Engineer: The target is a DUF7344 domain-containing protein from Halobacteriales, possibly just one domain of it: MADEGNDSPADPAKATAECPDDPRPPEPTVSPAALFGVLAADRSRYVLYRLVESDGVVSVEEVASAVTERERAAAESSASGANSRVHASLYHVELPKLEDYGPIEYDFDEDRVEATDRAAELAPYLRVAERLEDDGFTDRP

The starting design is a 66-residue minibinder: SLRYLRKLLRETNEILDRGRSMYDADLAARPENARELTRNYRGFRALFMRFRAKAIRLIREAEAAN

Computed backbone of the complex, before any changes:
Amino acid sequence: MADEGNDSPADPAKATAECPDDPRPPEPTVSPAALFGVLAADRSRYVLYRLVESDGVVSVEEVASAVTERERAAAESSASGANSRVHASLYHVELPKLEDYGPIEYDFDEDRVEATDRAAELAPYLRVAERLEDDGFTDRP
Amino acid sequence: SLRYLRKLLRETNEILDRGRSMYDADLAARPENARELTRNYRGFRALFMRFRAKAIRLIREAEAAN
């Protein structure tokens, strides 16, 4: 079972060991599995970069444009209709997934994506990732 | 700038360390979720290891240019 964790003496030890008076530390607003999954997925990061760089509310059209540009920059995409495929993927895959994980809310009536308070916990990871995603390091204020 | 690049490398290393600690703790606390947790952690780690390698390369190139 445990590839990387196989050297750890991993027992389900969570049942004991906490101080009895200590309230459980607040869980991260995003679970570790969700945090890892969001950060590992290219389009999920690209969506969140746009949100973190803004006031936290952007139209889906702006997000789709930003994702399309990042995918073009990251690889030479020759697929015709790349923006149309990004729109479809956002509505059917990325936005529902990100909403389920917690960092965003999708406003269908306004066609807008809003960052939640839980997104703030991802920002330090996204800042580092974004600086190192680009095709060459660029100094940005 | 070389200072920015070194900062990014430090932050990348801190992220990898924090991720490892979060992975170990959650694996112990929720072993029934180990498959999803481990799969996602491997993707996360692979990504930030690539970022780490890129930061090291950029630092090396900047040092060679001076």
């Amino acid at each position: 079972m445990a590839d990387e964790g196989n050297d750890s003496p991993a027992d389900p030890a969570k049942a004991t060991a906490e101080c009895p008076d200590d309230p459980r530390p607040p869980e991260p607003t995003v679970s570790p599995a969700a945090l890892f999954g969001v950060l590992a997925a290219d389009r999920s990061r690209y969506v969140l970069y746009r949100l973190v760089e803004s006031d936290g509310v952007v139209s889906v059209e702006e997000v789709a444009s930003a994702v399309t540009e990042r995918e073009r920059a990251a690889a030479e995409s020759s697929a015709s209709g790349a923006n149309s495929r990004v729109h479809a993927s956002l509505y059917h895959v990325e936005l529902p997934k990100l909403e389920d994980y917690g960092p965003i809310e999708y406003d269908f009536d306004e066609d807008r994506v809003e960052a939640t308070d839980r997104a703030a916990e991802l920002a330090p990871y996204l800042r580092v990732a974004e600086r190192l995603e680009d095709d060459g390091f660029t100094d940005r204020p | 700038s070389l200072r920015y690049l070194r900062k990014l490398l430090r932050e990348t290393n801190e992220i990898l360390d924090r991720g490892r600690s979060m992975y170990d703790a959650d694996l112990a606390a929720r072993p029934e979720n180990a498959r999803e947790l481990t799969r996602n952690y491997r993707g996360f780690r692979a990504l930030f290891m690539r970022f780490r390698a890129k930061a090291i390369r950029l630092i090396r190139e900047a040092e060679a240019a001076n």

Where does it sit?

Analyst: Its two helices lie across a mostly helical site that includes the target's Pro32 to Arg45 and Pro124 to Phe137. Hydrophobic residues such as the target's Phe36, Tyr125 and Leu132 mix there with charged ones. All structures and outcomes here are computed, not measured.

Engineer: What does the first trial, D26E/A65S, do?

Analyst: It is expected to enhance affinity. In the binder's first helix, Glu26 rests on the target's Pro32 as aspartate does, while position 65 has no lasting target contact either way. The contacts don't explain the gain. This becomes the parent sequence, on which further mutations are made.

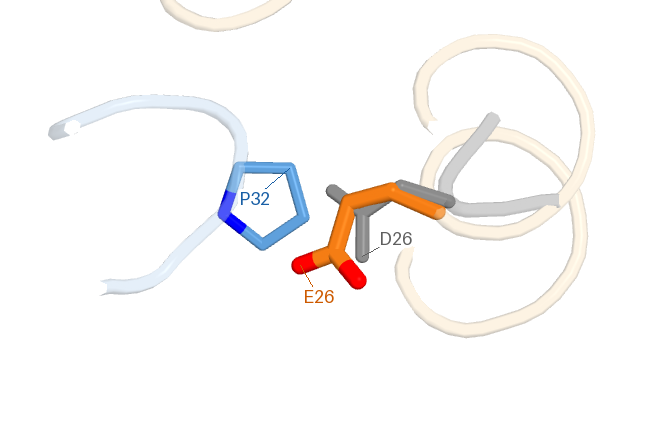
D26E beside the target's Pro32, with the old side chain gray, the new one orange and target residues blue. Here and below, any dashes link polar atoms that lie close in one sampled model; the text goes by what most predictions agree on, which may be fewer bonds.

Engineer: And Y4F/L5I/I15V/F48L?

Analyst: It scores far below the parent sequence, with no reliable placement on the target. In the parent, binder Ile15 covers the target's Tyr125 and Val128, and binder Phe48 meets target Ala129. Shrinking both may leave gaps, though the mutations near the target's Phe137, at binder positions 4 and 5, could also contribute.

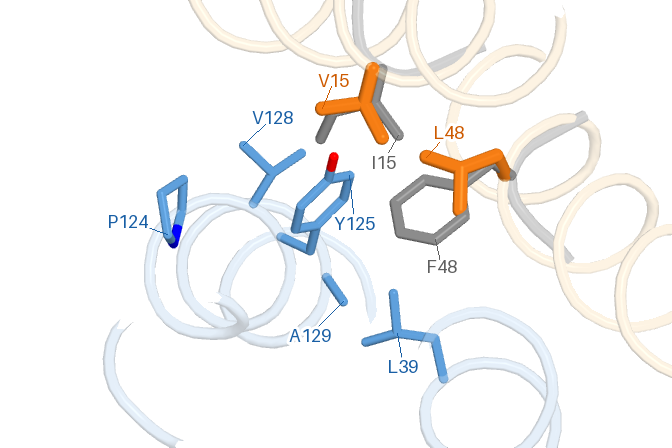
I15V/F48L laid onto the earlier pose, near the target's Tyr125, Val128 and Ala129.

Engineer: How does S1E/E11R/E26P/Y41D fare?

Analyst: It is predicted to bind much more weakly, and its position is uncertain. Arginine replaces the binder's Glu11, which forms a salt bridge with target Arg127. Proline enters a helix, and aspartate replaces the binder ring lying against target Phe36. Charge repulsion, helix strain and lost packing are all plausible causes.

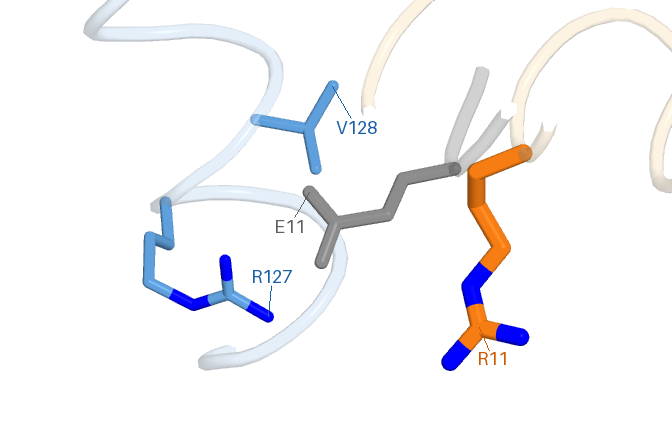
E11R laid onto the earlier pose, beside the target's Arg127 and Val128.

Engineer: What about E26I/F51Y/K54H/A55V?

Analyst: This is expected to reduce affinity sharply. Binder Tyr51 keeps phenylalanine's contacts and adds a hydrogen bond to target Glu133. However, binder His54 leans on target Phe137 and gives up lysine's hydrogen bonds to the backbone of target Leu132 and Asp134. Binder Asn40 also loses its bond to the target's Ala33 backbone. These losses may outweigh the new bond.

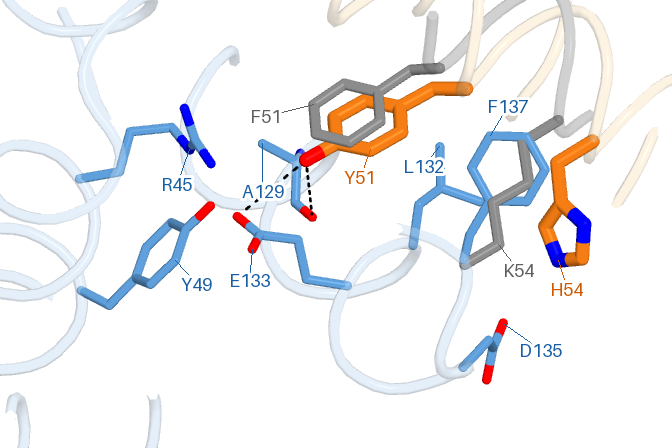
F51Y/K54H near the target's Leu132, Glu133 and Phe137.

Engineer: Next is Y4I/L5K/E26F/E36Q.

Analyst: It scores well below the parent sequence, by a wide margin. Binder Ile4 and Lys5 still reach target Phe137, but tyrosine's hydrogen bond to target Arg131 goes, and binder Leu8 leaves target Leu132. Packing at this end may be poorer, though no single mutation can be blamed.

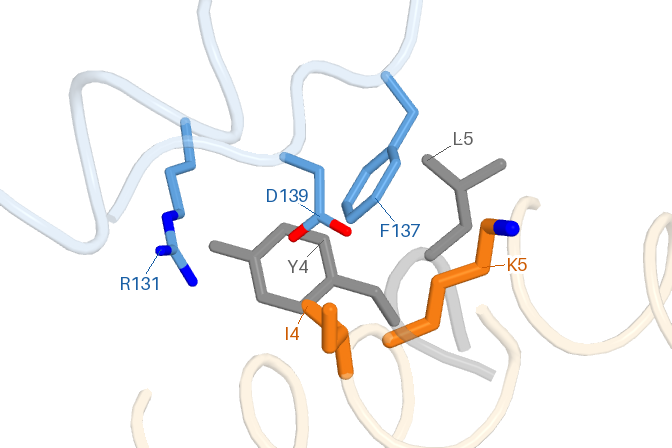
Y4I/L5K beside the target's Arg131 and Phe137.

Engineer: And Y4H/E26G/F44W/L58H?

Analyst: The variant is predicted to bind more weakly. Binder His4 has no stable target contact, and Gly26 only grazes target Pro32. Binder Trp44 keeps phenylalanine's partners, the target's Phe36, Leu39 and Tyr125, so the larger ring gains none. Binder His58 reaches target Asp135, apparently too little to offset the lost packing.

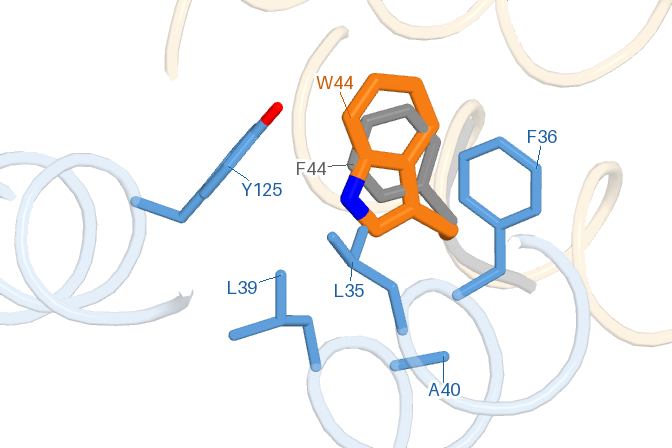
F44W among the target's Phe36, Leu39 and Tyr125.

Engineer: What happens with L5N/M22R/F44L/F51L?

Analyst: It scores far below the parent sequence and has no dependable pose. The binder loses the rings at 44 and 51, which cover hydrophobic target surface. Arginine replaces binder Met22 against the target's Pro32, Leu35 and Phe36, where a charge would be hard to bury. Together these changes probably remove too much nonpolar contact.

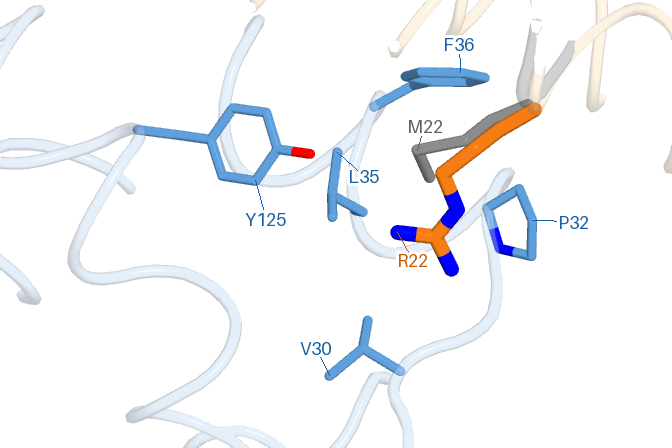
M22R laid onto the earlier pose, near the target's Pro32, Leu35 and Phe36.

Engineer: How about R18N/L37I?

Analyst: The pair is expected to reduce affinity. Binder Ile37 keeps leucine's contacts with the target's Pro32, Ala33 and Phe36, but binder Met22 slips off Pro32. Binder position 18 also loses its faint touch on target Tyr125. Isoleucine's branching near the backbone may disturb the fit, though its effect isn't isolated.

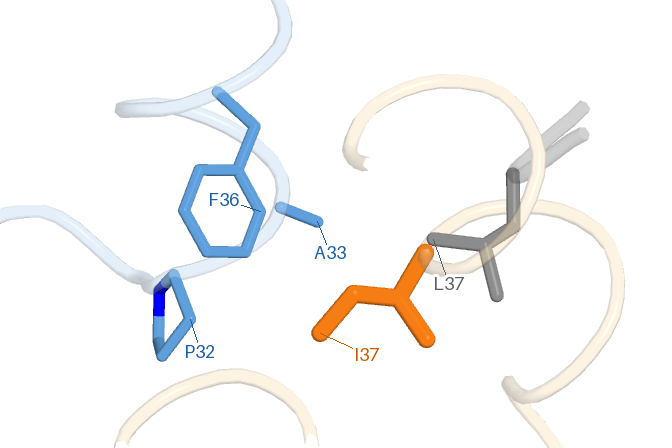
L37I against the target's Pro32, Ala33 and Phe36.

Engineer: And L5Q/Y23W/Y41Q/G43A?

Analyst: It is predicted to bind far more weakly, with no trustworthy docking position. In the parent sequence, binder Tyr23 and Tyr41 both contact target Phe36. Enlarging one and replacing the other with glutamine may spoil that aromatic cluster. Glutamine at binder position 5 also offers target Phe137 a more polar partner.

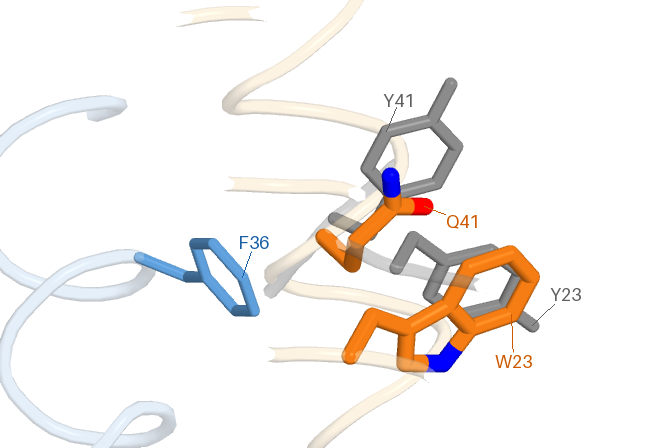
Y23W/Y41Q with the target's Phe36.

Engineer: What does G19P/F44Y give?

Analyst: It scores below the parent sequence. Binder Pro19 now presses on target Phe36, and binder Tyr44 keeps the old ring's partners. But binder Leu37 leaves target Pro32, and binder Asn40 loses its backbone hydrogen bond. A proline within the helix or a hydroxyl in a nonpolar pocket could be responsible.

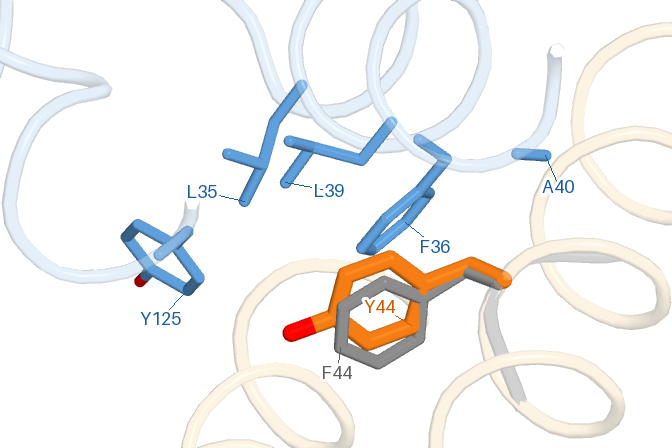
F44Y among the target's Phe36, Leu39 and Tyr125.

Engineer: Then E11D/T12P?

Analyst: These are expected to reduce affinity. Binder Asp11 stays on target Val128 but moves its salt bridge from target Arg127 to Arg131, which loses its hydrogen bond with binder Tyr4. Binder Pro12 only skims the target, as threonine does, and may strain the first helix.

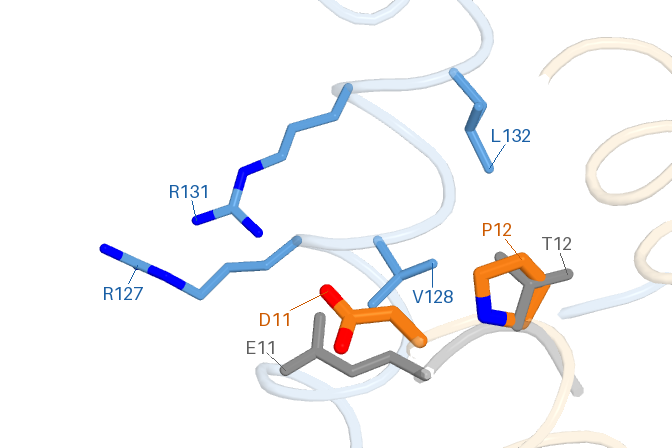
E11D/T12P near the target's Arg127, Val128, Arg131 and Leu132.

Engineer: What about Y4D/E11L/G19V/A55M?

Analyst: This is predicted to bind more weakly. Binder Val19 and Met55 add packing on the target's Phe36 and Leu132, respectively. However, binder Asp4 leaves target Phe137, and binder Leu11 cannot form a salt bridge. The pose shifts, and binder Asn40 and Lys54 lose hydrogen bonds to the target backbone, perhaps because the added bulk displaces the helices.

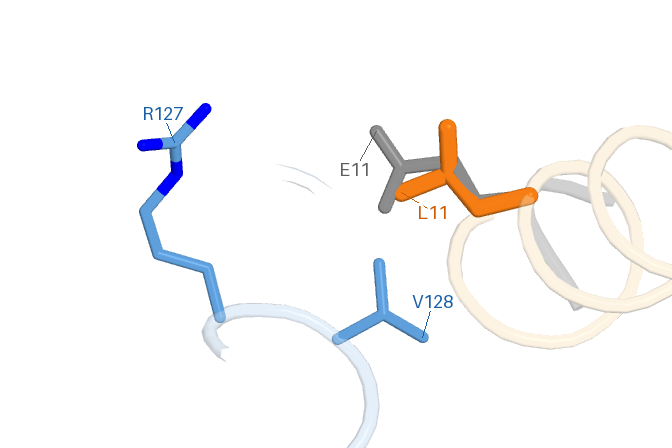
E11L beside the target's Arg127 and Val128.

Engineer: And M22S/F48L?

Analyst: It scores far below the parent sequence, and no convincing complex emerges. Serine is probably too short and polar to replace binder Met22 against the target's Pro32, Leu35 and Phe36. F48L also appears in another variant without a reliable pose, so either mutation may matter.

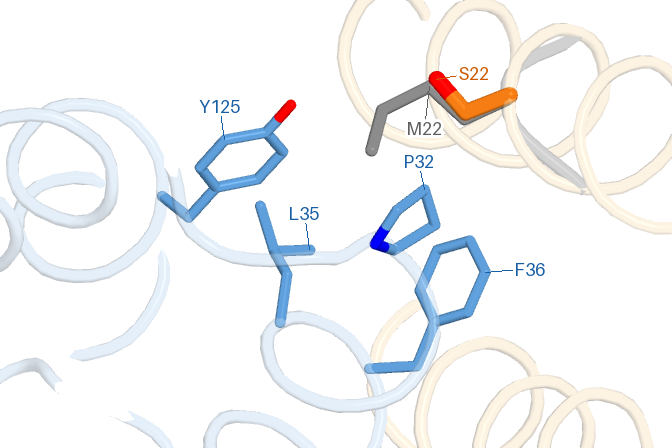
M22S laid onto the earlier pose, near the target's Pro32, Leu35 and Phe36.

Engineer: How does Y4L/G19S/G43D/L47M do?

Analyst: It is expected to enhance affinity and becomes the parent sequence. Binder Leu47 contacts target Arg45, while the longer, flexible Met47 also reaches target Leu39 and Ala40. Binder Ser19 settles against target Phe36, and binder Asp43 just brushes target Ala40. Binder Leu4 keeps target Phe137 without tyrosine's hydrogen bond, so that bond appears dispensable. Methionine's wider reach is a plausible source of the gain, but it isn't tested alone.

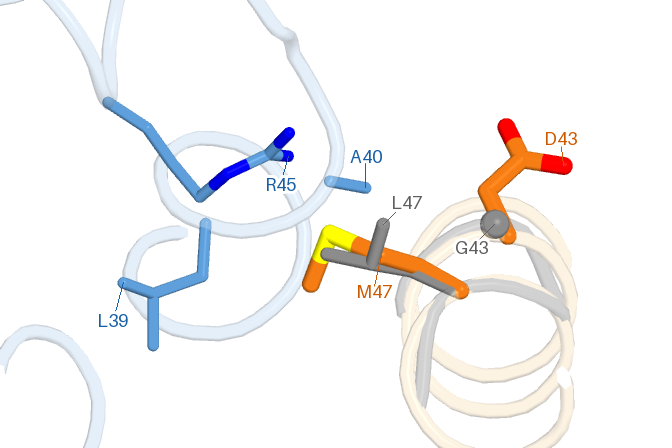
L47M/G43D beside the target's Leu39, Ala40 and Arg45.

Engineer: From there, what does S19G/A25R do?

Analyst: It scores about level with the parent sequence, which is kept. Binder Gly19 has only a glancing contact with target Phe36, and binder position 25 stays out of the interface. This suggests that serine contributes little to the previous gain.

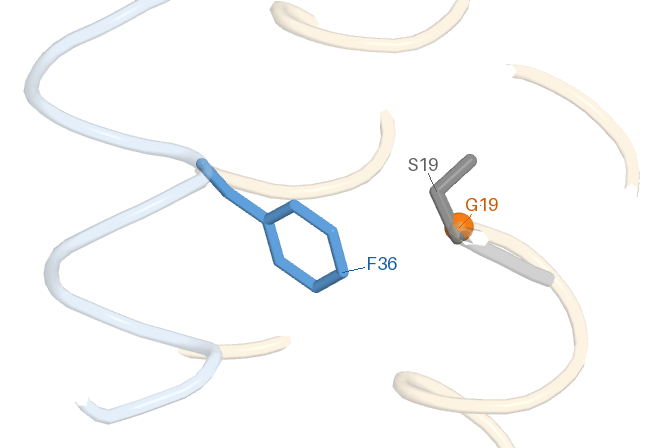
S19G beside the target's Phe36, with the old binder laid onto the new pose.

Engineer: And Y23I/E26M/L37V/Y41S?

Analyst: It is predicted to bind more weakly. Binder Met26 spreads over the target's Pro32, Ala33 and Phe36, but the shortened binder Val37 loses that same patch. Binder Ile23 and Ser41 still meet target Phe36, without their rings, and binder Asn40 loses its backbone hydrogen bond. Methionine apparently can't make up for all this.

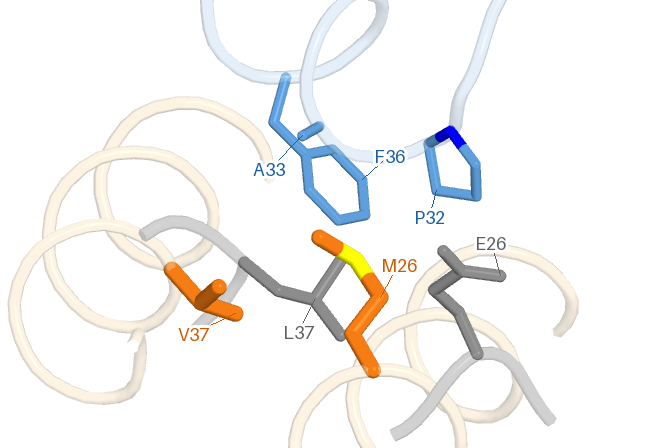
E26M/L37V near the target's Pro32, Ala33 and Phe36.

Engineer: What about E11L/T12V?

Analyst: Predicted affinity is essentially unchanged, and the parent sequence stays. Binder Leu11 rests on target Val128 as glutamate does, and binder Val12 remains marginal. Binder Glu36 and Asn40 gain hydrogen bonds to target Tyr101, while binder Phe44 leaves target Tyr125. A negative charge at binder position 11 seems unnecessary here.

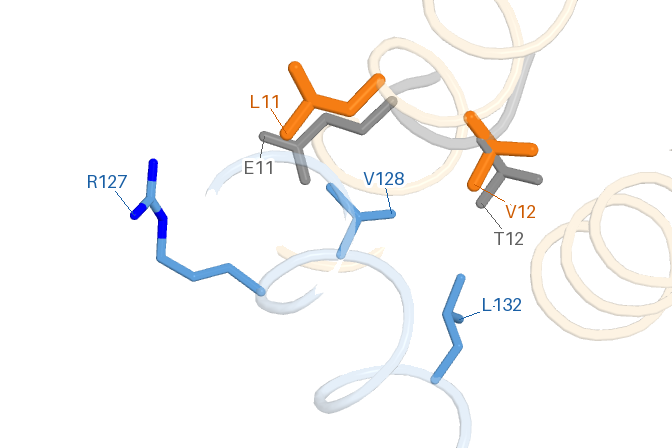
E11L/T12V near the target's Arg127, Val128 and Leu132.

Engineer: Which design comes out best overall?

Analyst: The one carrying Y4L/G19S/D26E/G43D/L47M/A65S, which scores far above the start and has a confidently predicted interface: SLRLLRKLLRETNEILDRSRSMYDAELAARPENARELTRNYRDFRAMFMRFRAKAIRLIREAEASN

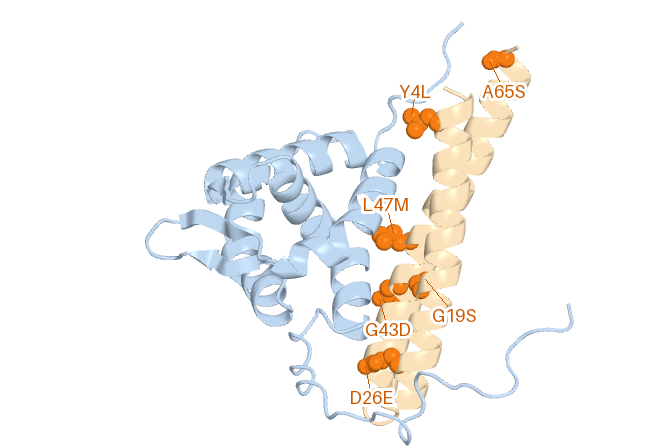
The final complex, with the target pale blue, the binder pale orange and side chains that differ from the start as orange spheres.

Engineer: So what does this target want from a binder?

Analyst: The predictions favor broad hydrophobic coverage, though the grouped mutations leave individual roles uncertain. Around the target's Pro32 and Phe36, they favor binder Met22, Leu37 and aromatic rings at 23, 41 and 44. Binder Met47 reaches the target's Leu39, Ala40 and Arg45. Along the target's Tyr125 to Phe137, they favor binder leucines at 4, 5 and 8, Ile15, and phenylalanines at 48 and 51.

Polar anchors complete the fit: binder Asn40 bonds to the target's Ala33 backbone, and binder Lys54 bonds to the target's Leu132 backbone and pairs with its Asp135. Binder positions 11, 12, 19 and 25 tolerate some change. The predictions argue against prolines within the helices, smaller or charged replacements in the hydrophobic core, and extra contacts gained at the cost of those backbone hydrogen bonds.